Client: A lone tyrosine sits in the mostly helical site on my target, a HEPN domain-containing protein from Bacteroidales. What does a nanobody need to bind there?

The target sequence is: MANKRELKRSINYICSDLFAETVAASLYDKKASKENLEALLASILIIHDDFIRRVSYPEPGLAPKAYYKAIIEDFNKQVSEIIDHIQNL

The starting nanobody is: EVQLLESGGGEVQPGGSLRLSCAASGFYVGLHLMHWYRQAPGKQREWVSTIKINGITEYAESVKGRFTISRDNAKNTLYLQMSSLRAEDTAVYYCARSDLVKRNIEVWGQGTLVTVKP

Predicted complex (target, then binder):
Amino acid sequence: MANKRELKRSINYICSDLFAETVAASLYDKKASKENLEALLASILIIHDDFIRRVSYPEPGLAPKAYYKAIIEDFNKQVSEIIDHIQNL
Amino acid sequence: EVQLLESGGGEVQPGGSLRLSCAASGFYVGLHLMHWYRQAPGKQREWVSTIKINGITEYAESVKGRFTISRDNAKNTLYLQMSSLRAEDTAVYYCARSDLVKRNIEVWGQGTLVTVKP
Repeated sequence: MANKRELKRSINYICSDLFAETVAASLYDKKASKENLEALLASILIIHDDFIRRVSYPEPGLAPKAYYKAIIEDFNKQVSEIIDHIQNL
Repeated sequence: EVQLLESGGGEVQPGGSLRLSCAASGFYVGLHLMHWYRQAPGKQREWVSTIKINGITEYAESVKGRFTISRDNAKNTLYLQMSSLRAEDTAVYYCARSDLVKRNIEVWGQGTLVTVKP
């Protein structure tokens, strides 16, 4: 079974890195819209809080293995979208 | 603390098969970009294979069709299934974790030796 602590550590690490990379991208790409940049940063913060909460407070209705598998898949999908946005600023 | 520990190396005849394992601790392997590299004696370390966070796999041309990267998130372990092994596959094999955005290698394992006898 996956270790909740390691899962949270990875989520914290990845979200912090995405936030830092988004800020860095804004410093090197002066063509990026300030509004789009602020929206992306806000999305990262919302996703971070949401997924830490999902790991901490499991939703009823799924077996524990299936629940965490879905969290991992959802998180990775959202992270992939954020990376695409960072690269297309 | 973040660690990667490879195992499963050994001696094998040409045409043989081996499965390498990389046990991860301190992070969850399924959320990260994970790789295999190898280093033959006297040569530079070279990329072998990558598994992306969405599960898509990539391979160096020299190993396509012979090697398969995979992971088991429940065991927090990365694998490299090697088949149709050749003498030129003799190397120390390393697993690695890279940054998702910049793709720089952040963590290396200790390595496991694979020897393919001529």

Consultant: Every structure and binding effect here is computed by a structure prediction model, and none is measured. Numbering runs sequentially along each chain, with no antibody scheme. Your tyrosine is target Y13, which meets the binder's CDR3 loop, as do target I14 and E21. CDR1 lies across target E6, L7, S10 and I72, and CDR2 reaches target N76 and V79. Each round is compared with the working design, the best one so far.

Client: What does G26T do in CDR1?

Consultant: It scores far below the start. The glycine's backbone hydrogen-bonds to target E6, whereas the threonine variant cannot be placed reliably. A branched side chain may hinder a backbone shape that glycine adopts easily.

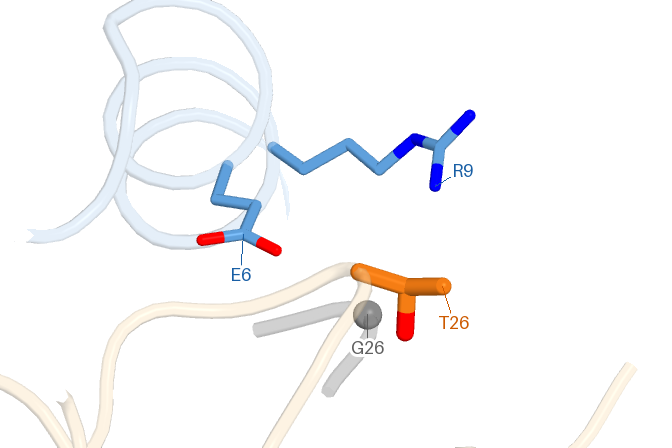
G26T beside target E6 and R9, with the old residue gray, the new one orange and target residues blue. These views use one predicted model apiece and draw its polar contacts as dashes; the text follows the consensus of the predictions, so the two can differ.

Client: And E106L, in CDR3?

Consultant: That is predicted to impair binding severely. The glutamate rests against target Y13 and hydrogen-bonds to it. Leucine's side chain cannot make that bond, which may be why no convincing complex emerges.

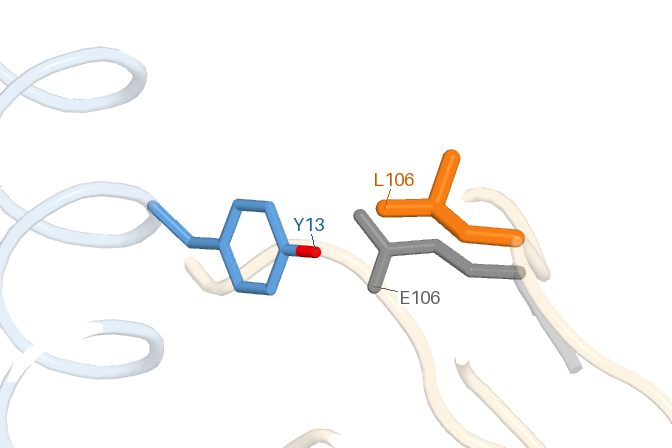
E106L with target Y13.

Client: How does F27R fare in CDR1?

Consultant: It is expected to be a much weaker binder. The phenylalanine only grazes target E6 and S10, so its contacts don't explain why the arginine variant's placement is uncertain. Perhaps the ring supports the loop itself.

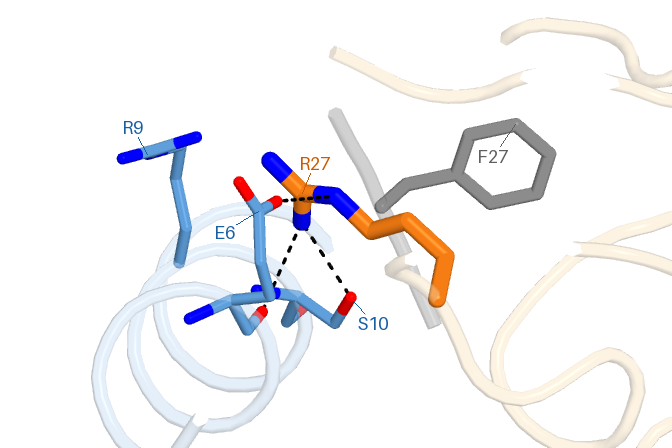
F27R near target E6, R9 and S10.

Client: What about D99R with N104D, both in CDR3?

Consultant: The pair scores above the start and becomes the working design. Binder D99 holds a negative charge close to the acidic target residues D17 and E21. Arginine forms salt bridges with both and leans on E21, while binder V101 gains contact with target I83. Position 104 makes no lasting contact either way. Turning repulsion into attraction is the likely explanation, although neither substitution is tested alone.

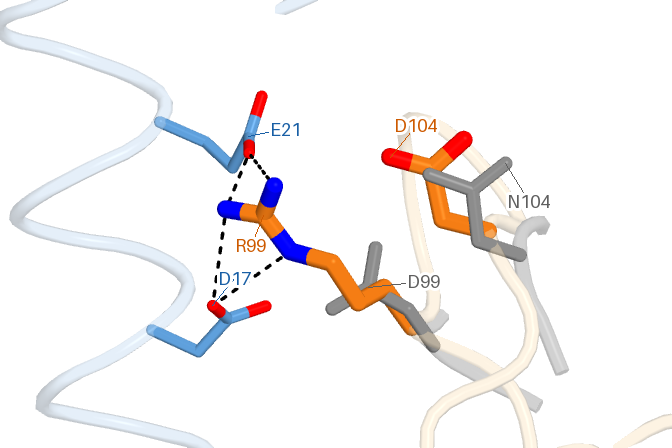
D99R and N104D with target D17 and E21.

Client: On that design, what comes of Y28W in CDR1 plus R97I in CDR3?

Consultant: By the model, it is far less likely to bind. Binder Y28 nestles against target A2, L7 and I72, with a backbone hydrogen bond to S10, while binder R97 just brushes target Y13. The variant has no dependable pose, and either the larger ring or the loss of arginine could be responsible.

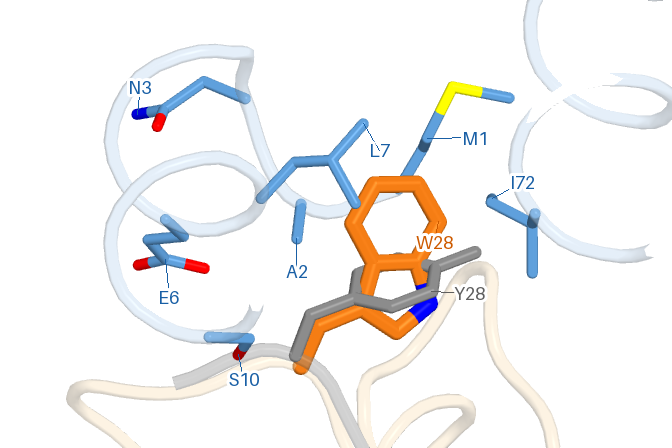
Y28W among target residues including A2, L7, S10 and I72.

Client: How about L100F in CDR3?

Consultant: It is predicted to be very harmful. The leucine sits against target I14 and I83, and with phenylalanine the model cannot settle on a complex. Both side chains are hydrophobic, so shape or size probably matters here.

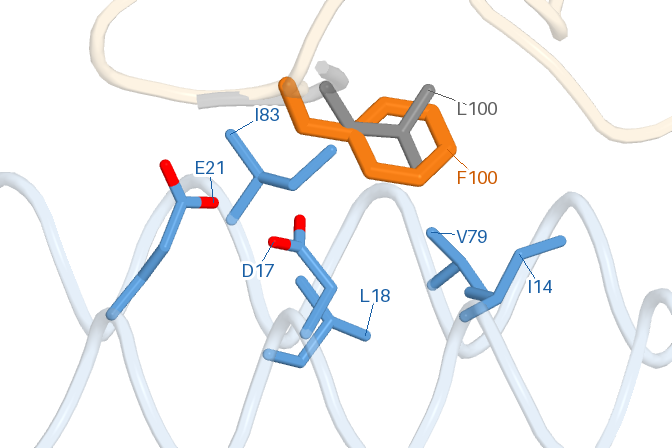
L100F with nearby target residues, including I14, L18, V79 and I83.

Client: What happens with H32Y in CDR1 and I53Q in CDR2?

Consultant: Together they score below the working design. Tyrosine keeps the histidine's packing against target S10 and I14 and adds Y13, but drops the hydrogen bond to S10. Glutamine keeps the isoleucine's backbone bond and packing with target N76, trading contact with V79 for a hydrogen bond to S80.

Elsewhere, binder L31 gains target I14, binder L100 loses target I83, and the binder's own N76, a framework residue, loses a hydrogen bond to target E6. This round cannot divide the cost between the substitutions.

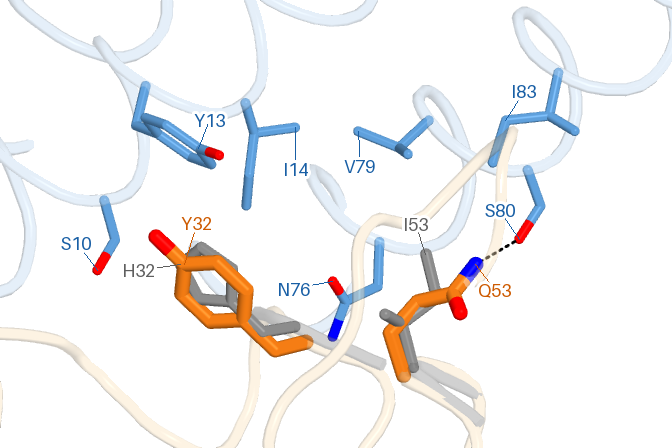
H32Y and I53Q with target residues including S10, Y13, N76 and S80.

Client: And L100K?

Consultant: A much weaker binder is expected, with no trustworthy pose. Lysine brings a charge to where leucine meets target I14 and I83. Taken with the phenylalanine result, this suggests a preference for a nonpolar side chain of moderate size.

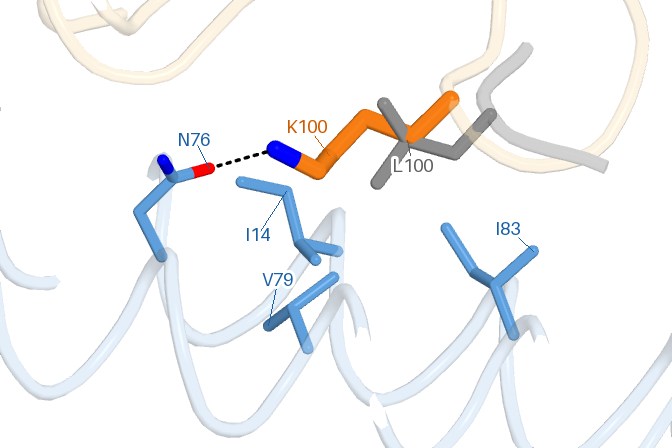
L100K near target I14, N76, V79 and I83.

Client: What if Y28F is combined with H32Y?

Consultant: That scores far below the working design. Binder F28 still touches target A2 and I72, but loses L7 and the backbone bond to S10. Binder Y32 adds target Y13 and this time keeps the hydrogen bond to S10. Binder G26 loses its bond to target E6, and binder L31 comes away from target L7 and S10. CDR1 seems to loosen broadly, though this round alone cannot say which substitution causes it.

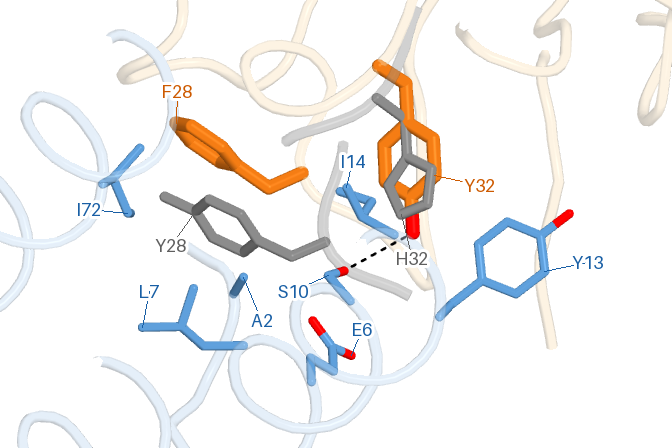
Y28F and H32Y with target residues including L7, S10, Y13 and I72.

Client: In CDR3, how do R99F and K102I do together?

Consultant: They are predicted to impair binding greatly. Binder R99 bridges to target D17 and E21, and binder K102 lies against E21. The variant cannot be positioned with confidence, plausibly because hydrophobic groups replace positive charges beside an acidic patch.

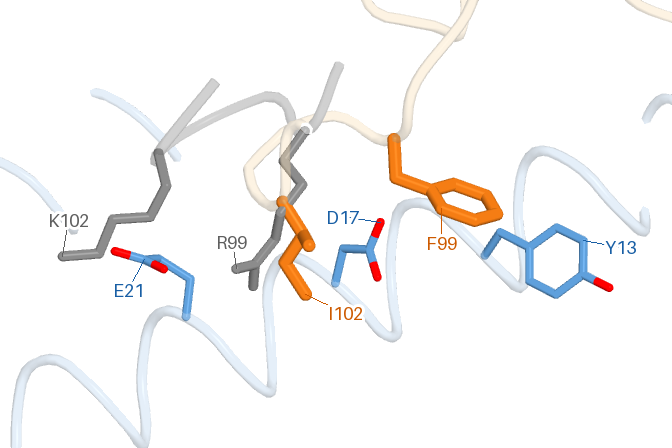
R99F and K102I with target Y13, D17 and E21.

Client: What does F27W give?

Consultant: It is less likely to bind, by the model. Like phenylalanine, tryptophan only skims target E6 and S10. Binder G26 gains a backbone bond to target R9, but framework N76 loses its bond to target E6. An aromatic ring appears better tolerated than arginine, though the extra bulk may shift its neighbours.

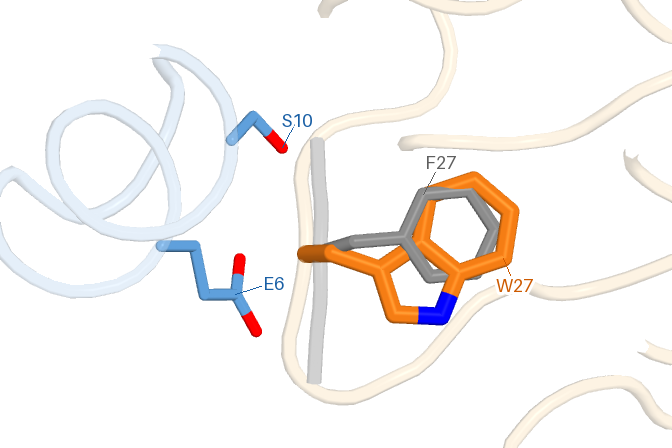
F27W beside target E6 and S10.

Client: And K102N?

Consultant: This one scores below the working design. Lysine's packing against target E21 gives way to a hydrogen bond from asparagine. The new bond may not repay the loss of a long, positive side chain near the acidic patch.

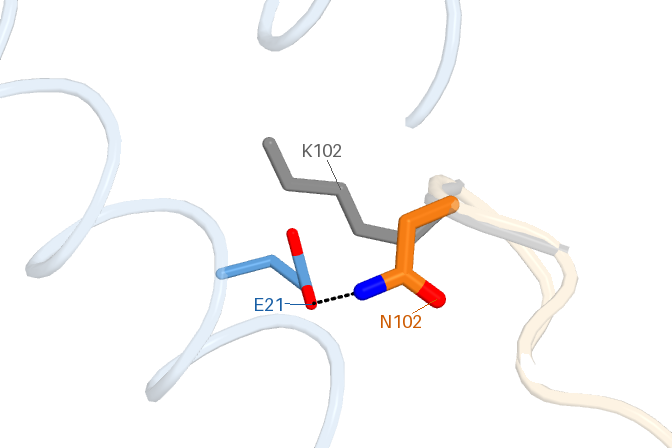
K102N with target E21.

Client: Back in CDR1, what about G26R with F27N?

Consultant: The combination is predicted to be very harmful. Position 26 keeps its backbone bond to target E6 and position 27 adds one, but the arginine presses against target R9, a like charge. Binder V101 also loses target I83. Repulsion, lost glycine flexibility and the missing ring could each contribute.

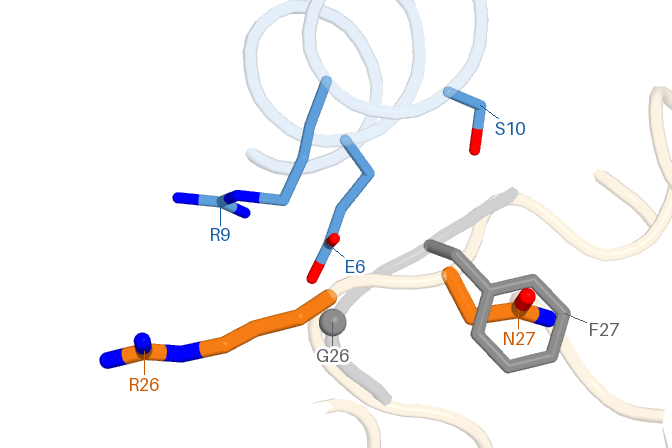
G26R and F27N beside target E6, R9 and S10.

Client: How does Y28M compare?

Consultant: It is predicted to be harmless, scoring about level with the working design, which stays as it is. Methionine keeps contact with target L7 and the backbone bond to S10, exchanging A2 and I72 for E6. An aromatic ring is apparently not essential here.

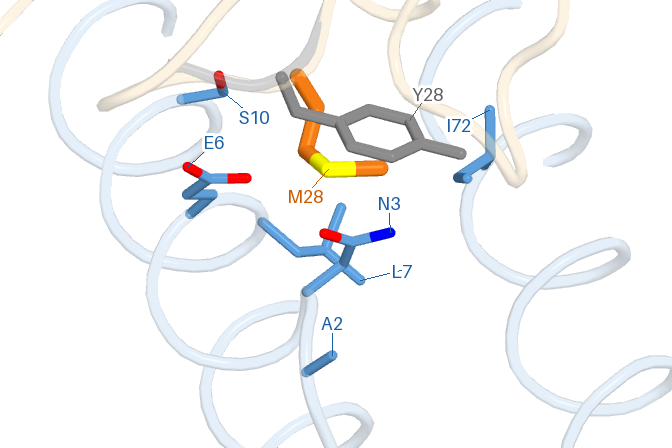
Y28M among target residues including E6, L7, S10 and I72.

Client: And Y28F by itself?

Consultant: It is predicted to improve binding, and joins D99R and N104D in the working design. Phenylalanine keeps the packing with target A2, L7 and I72 and the backbone bond to S10, so the contacts don't explain the gain. Shedding the hydroxyl may suit these largely nonpolar neighbours. The result also points to H32Y as the damaging member of the earlier Y28F pair.

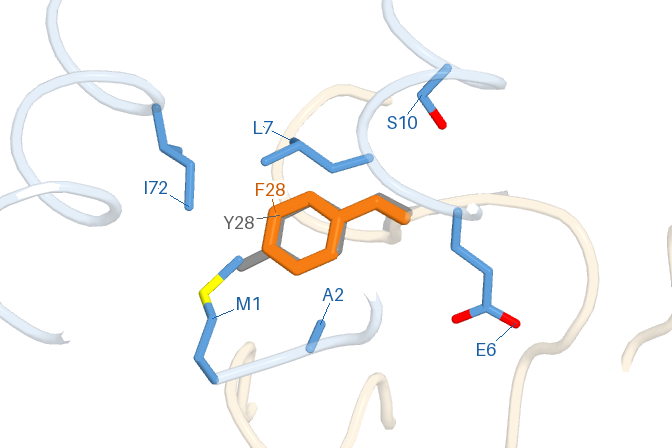
Y28F among target residues including A2, L7, S10 and I72.

Client: From there, what do H32Y and I53V do?

Consultant: The variant is expected to be a far weaker binder. Tyrosine adds contact with target Y13 but lacks histidine's hydrogen bond to S10. Valine holds on to target N76 and loses V79. Binder L31 also parts from target S10, and framework N76 from target E6. Each design carrying Y32 has scored lower, suggesting that its larger ring disturbs CDR1, though valine may contribute here.

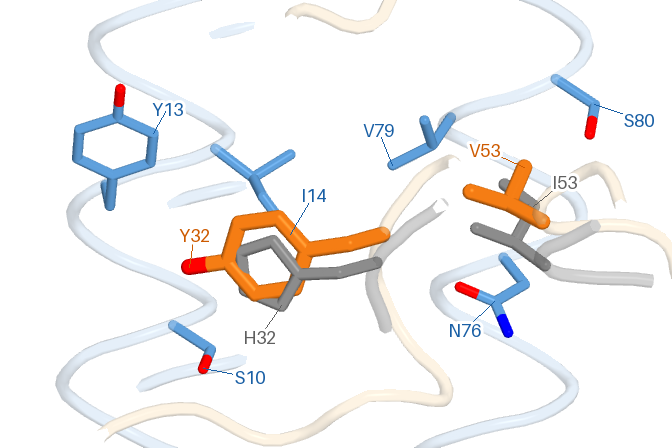
H32Y and I53V with target residues including S10, Y13, N76 and V79.

Client: What is the effect of F28L?

Consultant: It scores far below the working design. Leucine retains only target L7, giving up A2, I72 and the backbone bond to S10. Binder G26 loses target E6, and binder L31 loses target L7 and S10. New contacts, from binder H32 to target Y13 and from binder R99 and K102 to target E21, do not compensate. Since methionine is tolerated, leucine's shorter, branched shape may be the trouble.

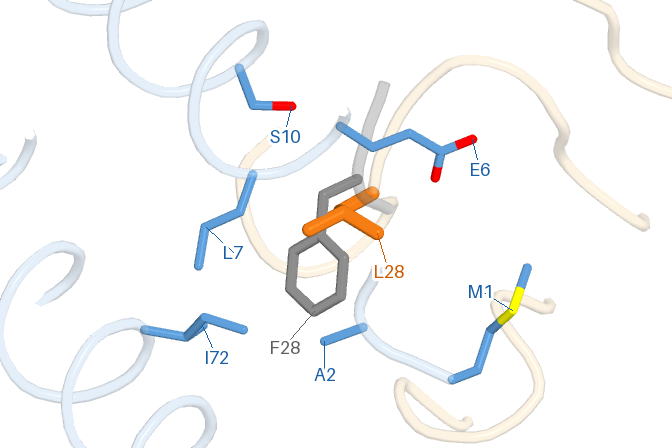
F28L among target residues including A2, L7, S10 and I72.

Client: What about I53T in CDR2?

Consultant: It is expected to be a stronger binder and becomes the working design. Threonine preserves the backbone bond and packing with target N76 but no longer reaches V79, and binder L100 loses target I83. Those losses don't explain a gain. Possibly a small polar side chain is more comfortable beside the target's asparagine.

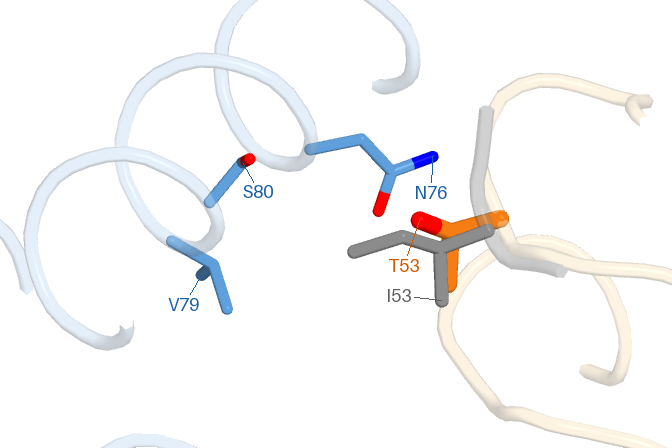
I53T near target N76, V79 and S80.

Client: And L31K in CDR1 with E106V in CDR3?

Consultant: By the model, that variant is much less likely to bind, and it sits differently on the target. Binder L31 is tucked among target L7, S10, I72 and F75. Lysine instead hydrogen-bonds to target N76 and S80 and lies against V79 and I83. At position 106, valine gives up glutamate's bond and packing with target Y13 and hardly reaches E21. Two likely anchors change at once, so neither takes sole blame.

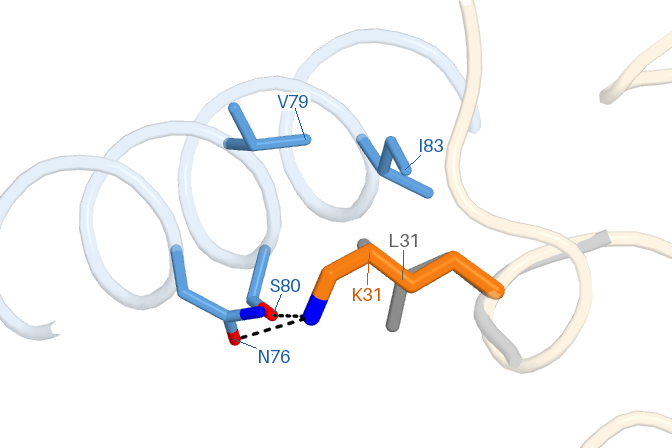
L31K with target N76, V79, S80 and I83, the old binder overlaid on the new pose.

Client: Which design ranks highest overall?

Consultant: The one carrying Y28F, I53T, D99R and N104D. It scores far above the start, and its interface is predicted with confidence.

Its sequence is: EVQLLESGGGEVQPGGSLRLSCAASGFFVGLHLMHWYRQAPGKQREWVSTIKTNGITEYAESVKGRFTISRDNAKNTLYLQMSSLRAEDTAVYYCARSRLVKRDIEVWGQGTLVTVKP

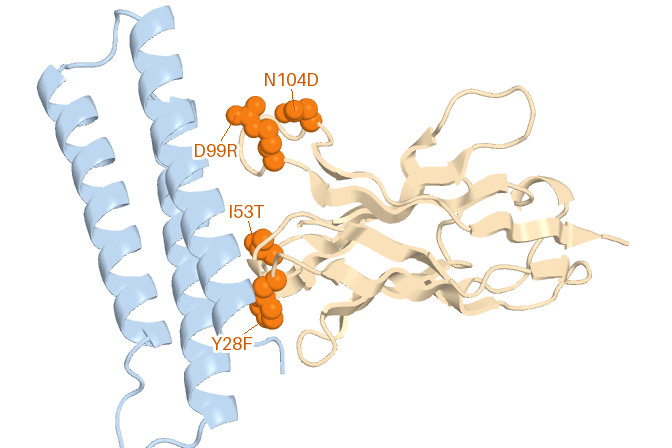
The whole final complex, with the target pale blue, the binder pale orange and side chains that differ from the start as orange spheres.

Client: So what does this target want from a binder?

Consultant: In CDR1, the predictions favor phenylalanine at 28 and leucine at 31 over the nonpolar surface around target L7 and I72, with histidine at 32 hydrogen-bonding to target S10. They also favor keeping binder F27, along with G26 and G30, whose backbones bond to target E6 and N76 respectively, although G30 is never varied. In CDR2, threonine is preferred at 53, against target N76.

In CDR3, they favor arginine at 99 and lysine at 102 by the acidic patch of target D17 and E21, bearing in mind that R99 arrives together with D104. Leucine at 100 suits target I14, binder V101 lies against target E21 and I86, and glutamate at 106 supplies the hydrogen bond to target Y13.

They disfavor tyrosine at 32, leucine at 28, a ring or a positive charge at 100, and hydrophobic replacements for the charged residues facing target Y13, D17 and E21. Even a residue with little contact, such as binder F27, is predicted to be costly to replace.